# Mutating a minibinder against molybdopterin synthase

The target is the molybdopterin synthase catalytic subunit from a Verrucomicrobiota bacterium.

Target sequence: MKLFVQLSSDPIAPLPDAGDSTAGAVITFSGVVRDKEENHPITSLFYEAYHPMAEAQIRDIAQKLSNQHPCTSVEILHRLGHIQVGEASLWIRVKAPHRKEAFALLTQFLDRLKQDVPIWKTQPSQ

Starting binder: DEERREFRRIVEESSEELVEEMIKIDEEEMEEVFERLYRRLARRMEESPAERLYRRRARKLRRSFRGYAKIIMENVEEYAEKYKKRQ

Structure prediction before any mutation:
């Protein structure tokens, strides 16, 4: 299984897709900053991570989930710093032989990311 | 803010120390080293003004630190190799 993880302050640019003839399912997910947070209007959010724990846990979660739901690749980009409404904070691409494995990995990974990985968002002042 | 940046510094420094110490020891000693470093991290967090301001974050960070130690224990050779390359 190919695994790519990057946490960066740069705007997210989807990675080039080299293709995979063994993958019958490709799922792309984008987490996008919305115009409200905790019922308050916002124009941006600030994301921060605790290094190197955040990267290590993301890789460990993805690897273990791929052992349970065989996938051919998982690519994870998480943007840090100030992110404007409408811009992506998270981008994930999962490739698997069939859709069941791809959806299972993606949905479980998103739950574990929220629960276990030391990445936080905060509201800047209006 | 200053409290948040200090909190981040404490946690990140402790995470680096965890790697340094755990890659040098036998599996039998890993638990003792982890518990010593965990207690040190917890004390540093309690002494920081950020603990009161970010209490829920502090709890999750302590859990994350324990989870990270487990990852290191499961991958000791990999972490040791990476550390030597940084020398």
């Amino acid at each position: 299984m190919k695994l790519f993880v990057q946490l960066s302050s740069d705007p997210i640019a989807p990675l080039p897709d080299a293709g995979d003839s063994t993958a019958g399912a490709v799922i792309t997910f984008s987490g996008v900053v919305r115009d409200k947070e905790e019922n308050h209007p916002i124009t941006s959010l600030f994301y921060e991570a605790y290094h190197p724990m955040a990267e290590a846990q993301i890789r460990d979660i993805a690897q273990k989930l791929s052992n349970q739901h065989p996938c051919t690749s998982v690519e994870i980009l998480h943007r840090l710093g100030h992110i404007q409404v409408g811009e992506a904070s998270l981008w994930i691409r999962v490739k698997a032989p069939h859709r069941k494995e791809a959806f299972a990995l993606l949905t479980q990974f998103l739950d574990r990311l929220k629960q276990d990985v030391p990445i936080w968002k905060t509201q800047p002042s209006q | 803010d200053e409290e948040r940046r200090e909190f981040r510094r404490i946690v990140e420094e402790s995470s680096e120390e965890l790697v340094e110490e755990m890659i040098k020891i036998d599996e039998e000693e890993m638990e003792e080293v982890f518990e010593r470093l965990y207690r040190r991290l917890a004390r540093r967090m309690e002494e920081s003004p950020a603990e009161r301001l970010y209490r829920r974050r502090a709890r999750k960070l302590r859990r994350s630190f324990r989870g990270y130690a487990k990852i290191i224990m499961e991958n000791v050779e990999e972490y040791a190799e990476k550390y030597k390359k940084r020398q």

All structures and binding effects here are computed predictions, not measurements.

## 1. E74Y

E74Y, in binder helix 3, is expected to reduce affinity sharply. The glutamate forms a salt bridge with target K64, despite lying near the like-charged D60. With tyrosine, the binder cannot be placed reliably, which suggests that the charge pair helps position it. The starting design remains the baseline.

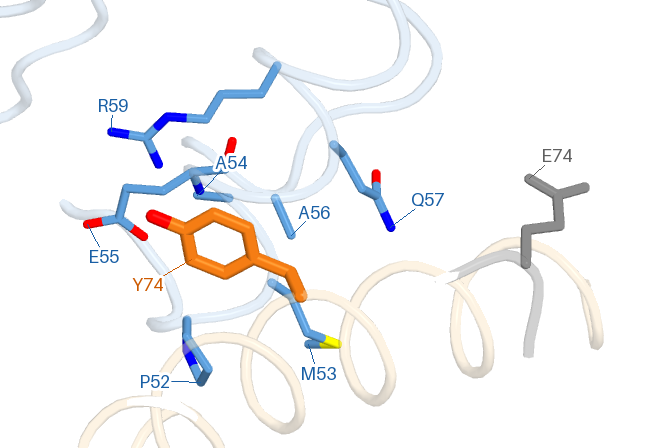
E74Y laid onto the earlier pose, with the old side chain gray, the new one orange and target residues, including M53, A56 and Q57, blue. In every panel, a dashed line is a polar contact in that particular model; the text follows the consensus of the predictions, so the two can differ.

## 2. F7Y

With F7Y in helix 1, computed binding goes up. Both rings only graze target Y50, but binder R4 gains contact with target F46, and binder K60 with target V117. The benefit may therefore be indirect. F7Y joins the baseline.

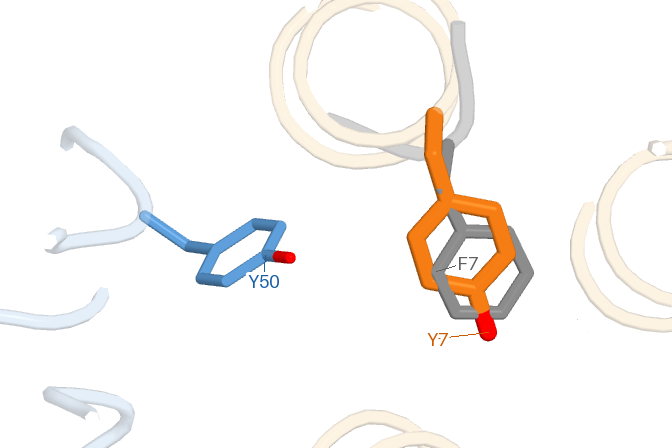
F7Y beside target Y50.

## 3. Y7M

The Y7M mutant ranks lower. Methionine also just brushes target Y50. Binder R8 gains a hydrogen bond to the backbone of target A49, but binder R4 and E12 lose their packing against target F46 and Y50, respectively. Tyrosine may seat helix 1 better, and it stays.

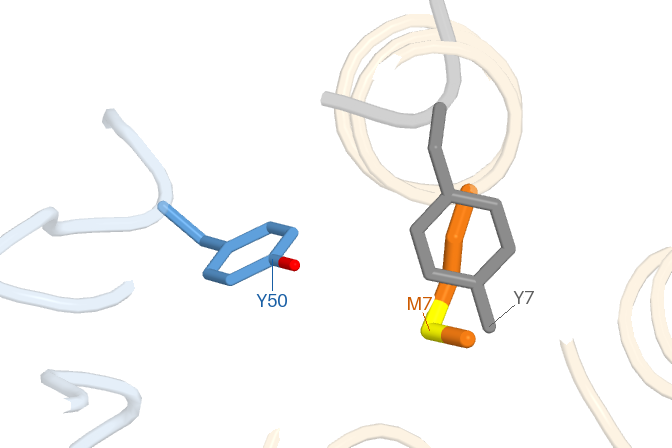
Y7M beside target Y50.

## 4. M30A

The helix 2 mutant M30A is predicted to bind much more tightly. Neither methionine nor alanine touches the target consistently, so the contacts do not explain the gain. M30A is carried forward alongside F7Y.

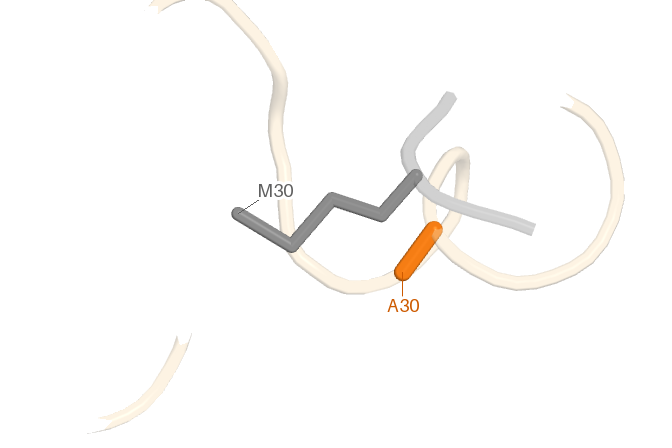
M30A, with the old binder laid onto the new pose and no target residue close enough to draw.

## 5. R8F

R8F, in helix 1, is expected to hurt. Arginine forms a salt bridge with target E48, hydrogen-bonds to the A49 backbone and rests against Y50. Phenylalanine lies against E48 and Y50 but can make neither polar interaction, a likely source of the loss. Binder R4 also loses its packing against target E48. The baseline keeps R8.

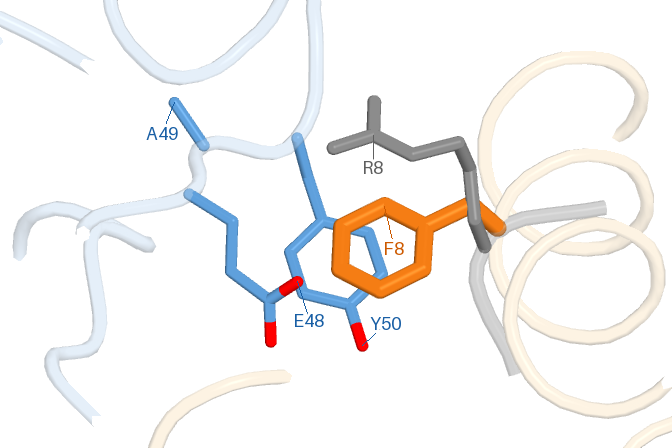
R8F with target E48, A49 and Y50.

## 6. Y38F

Y38F leaves computed binding about the same. This helix 2 position has no lasting target contact with or without the hydroxyl, and the mutation is not kept.

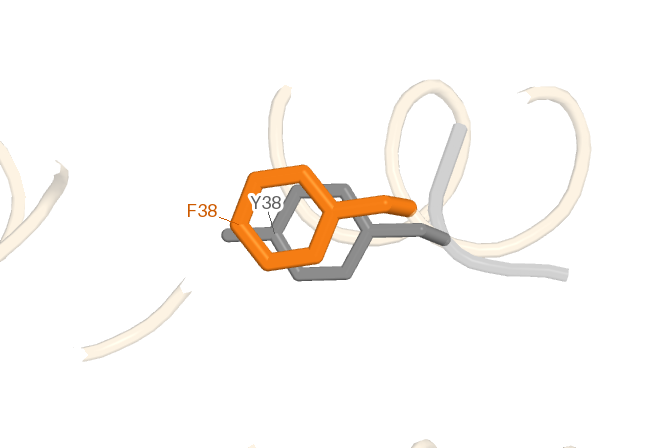
Y38F, with no target residue near enough to show.

## 7. K85E

The K85E mutant ranks about level with the baseline. The charge reversal falls in helix 4, where neither side chain engages the target consistently, which may be why it is tolerated. K85 stays.

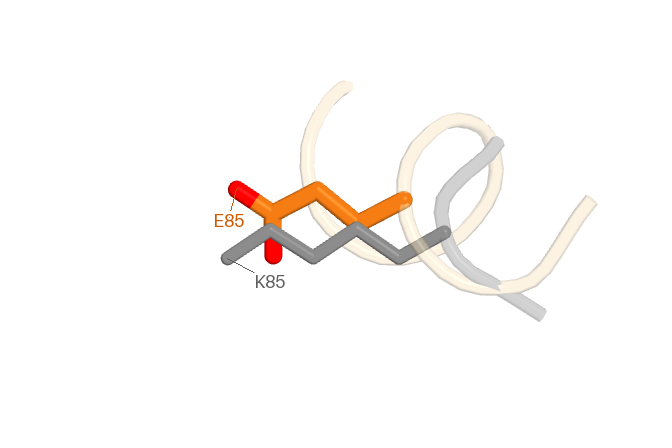
K85E, with the old binder overlaid on the new pose and no target residue in range.

## 8. K60V

K60V, in helix 3, makes little difference to predicted affinity. Lysine hydrogen-bonds to the target backbone at K114, V117 and I119 and lies against Q115 and W120. Valine keeps only the W120 contact, so the hydrogen bonds appear dispensable when a compact nonpolar residue takes over. The baseline retains K60.

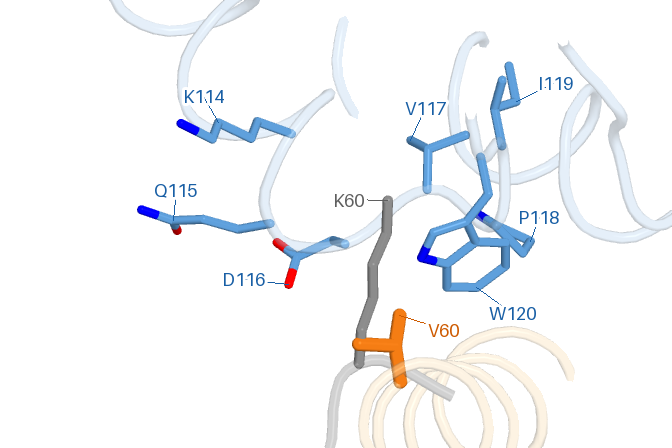
K60V alongside the target stretch from K114 to W120.

## 9. S64L

S64L, also in helix 3, is expected to enhance affinity. Serine hydrogen-bonds to the backbone of target D116 and touches P118. Leucine gives up that bond but fits against target D116, V117 and P118, while its own backbone keeps a hydrogen bond to target Q57. Broader packing on this partly nonpolar loop probably outweighs the lost hydroxyl. S64L enters the baseline.

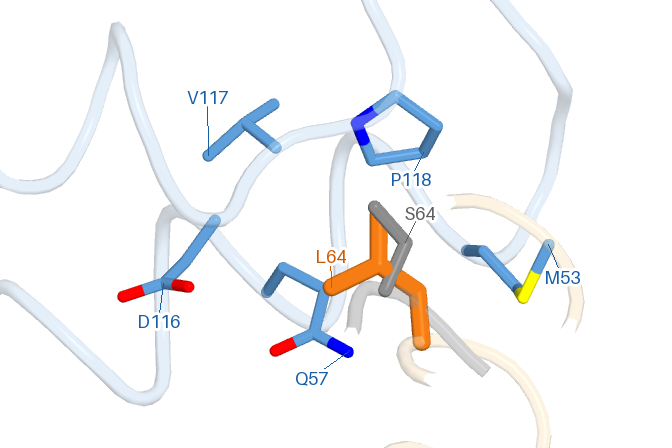
S64L among target M53, Q57, D116, V117 and P118.

## 10. R63A

Computed binding goes down steeply with R63A in helix 3. Arginine forms a salt bridge with target D116 and a hydrogen bond to the Q115 backbone, whereas alanine holds no contact. Binder R8 gains a bond to the backbone of target A49, but binder R4 loses packing against target E48, and binder E12 loses its packing against target Y50 and its bond to the H51 backbone. Removing a positive charge near D116 may unsettle the wider interface. R63 stays.

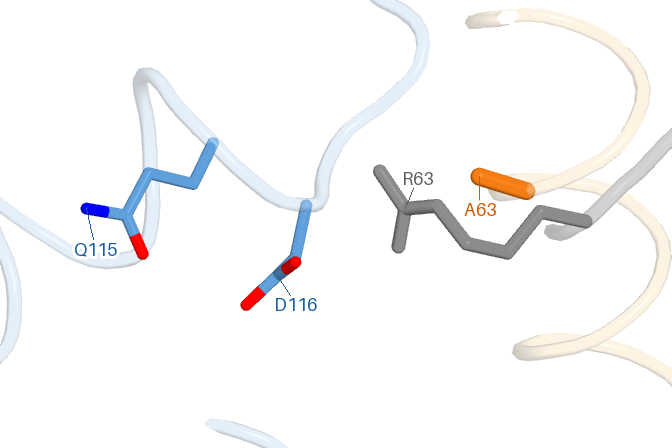
R63A opposite target Q115 and D116.

## 11. R8L

The R8L mutant is predicted to bind far more weakly. Leucine still touches target Y50 but loses both the salt bridge and the packing with E48. Binder R4 parts from target F46, and binder E12 again loses its Y50 packing and H51 hydrogen bond. Since phenylalanine also ranks below arginine, position 8 seems to favor a charged partner for target E48. The baseline is unchanged.

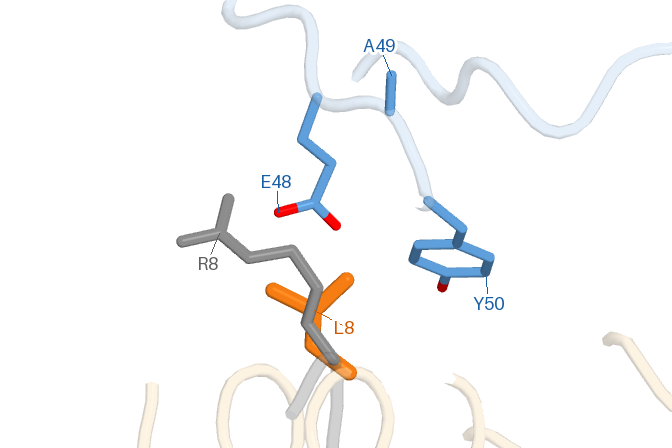
R8L with target E48, A49 and Y50.

## 12. R57I

R57I, in helix 3, ranks far lower. Arginine pairs with target E48, hydrogen-bonds to Y50 and lies against both Y50 and W120. The mutant yields no trustworthy binding arrangement, plausibly because short, branched isoleucine offers neither the reach nor the charge for this acidic and aromatic patch. R57 is retained.

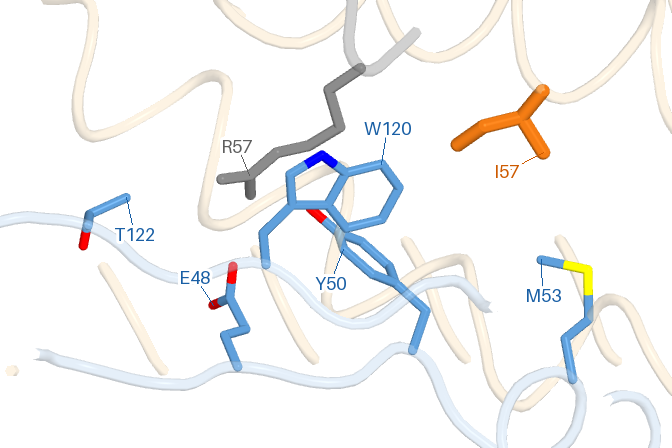
R57I laid onto the earlier pose, near target E48, Y50 and W120.

## 13. R63K

With R63K, expected affinity is essentially unchanged. Lysine does not maintain arginine's bonds to target Q115 and D116, yet it avoids alanine's penalty. A long, positive side chain near the acidic D116 may thus matter more than any particular bond. The baseline keeps arginine.

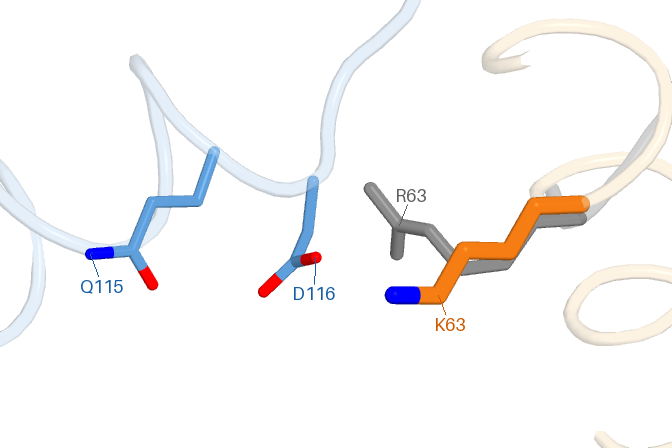
R63K opposite target Q115 and D116.

## 14. K60Y

K60Y is expected to hurt badly. Tyrosine keeps contact with target W120 but loses lysine's hydrogen bonds to the backbone of K114, Q115 and V117. Binder S15 and E16 also leave target P52, and binder R57 loses packing against target Y50. Valine sheds similar hydrogen bonds without penalty in an earlier baseline, so the ring's bulk is the likelier problem. K60 stays.

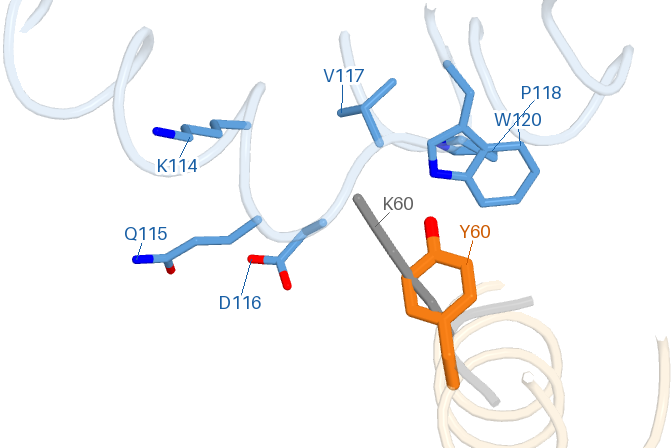
K60Y near target K114, Q115, V117 and W120.

## 15. Y68W

For Y68W in helix 3, computed binding falls sharply. Both rings contact target P52, M53 and A56, but other contacts shift. Binder R57 loses its salt bridge to target E48 and its packing against Y50, binder S15 moves from target P52 to M53, and binder K70 approaches the like-charged target K64. The larger ring may push the binder out of register. The mutation is dropped.

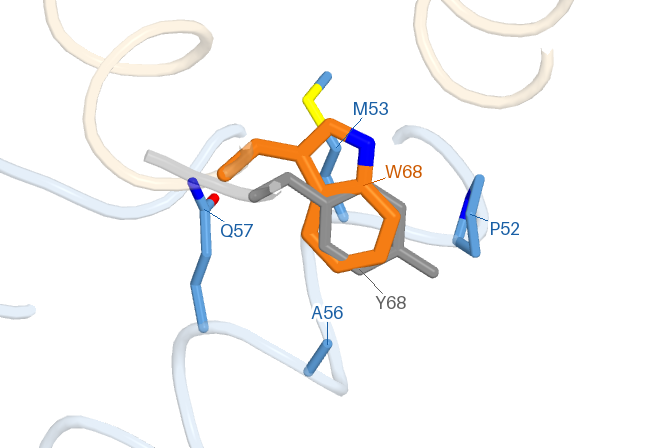
Y68W against target P52, M53, A56 and Q57.

## 16. Y68I

The Y68I mutant ranks much lower. Tyrosine covers target P52, M53 and A56, whereas isoleucine leaves the binder's placement uncertain. Together with the tryptophan result, this suggests that the patch suits a flat ring of moderate size. Y68 stays.

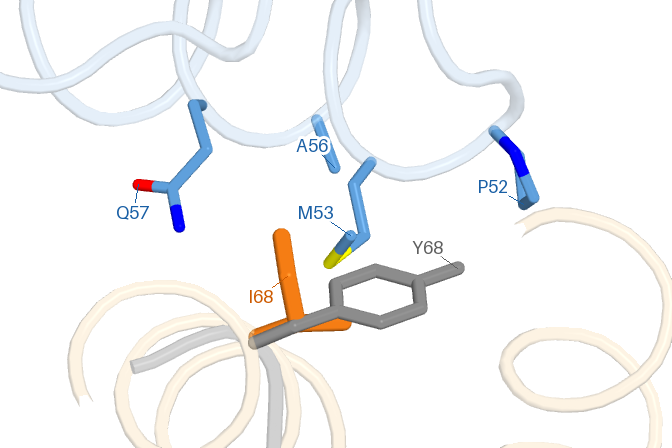
Y68I laid onto the earlier pose, beside target P52, M53, A56 and Q57.

## The final design and what the target favors

The best design carries F7Y, M30A and S64L. It ranks far above the start, and its interface is predicted with confidence.

Final binder: DEERREYRRIVEESSEELVEEMIKIDEEEAEEVFERLYRRLARRMEESPAERLYRRRARKLRRLFRGYAKIIMENVEEYAEKYKKRQ

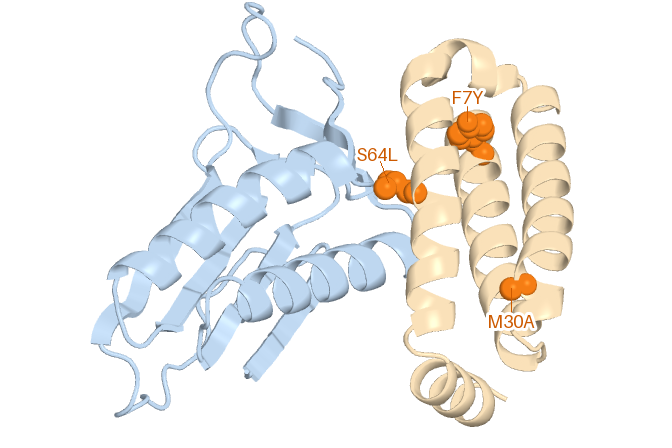
The final complex, with the target pale blue, the binder pale orange and the F7Y, M30A and S64L side chains as orange spheres.

Binder helices 1 and 3 carry the modelled interface. At target E48, Y50 and W120, the predictions favor arginine at binder positions 8 and 57, supplying both charge and packing, supported by binder R4, V11 and L61. Along the target's K114 to W120 stretch, they favor leucine over serine at binder position 64, a positive residue at 63, and lysine or compact valine at 60. Binder Y68 suits target P52, M53 and A56, while binder E74 offers a counter-charge to target K64. Binder Y7 and A30 are also favored, although their own contacts do not show why.

The predictions argue against hydrophobic replacements for binder R8 and R57, alanine at 63, methionine at 7, tyrosine at 60 or 74, and either a larger ring or a branched aliphatic side chain at 68.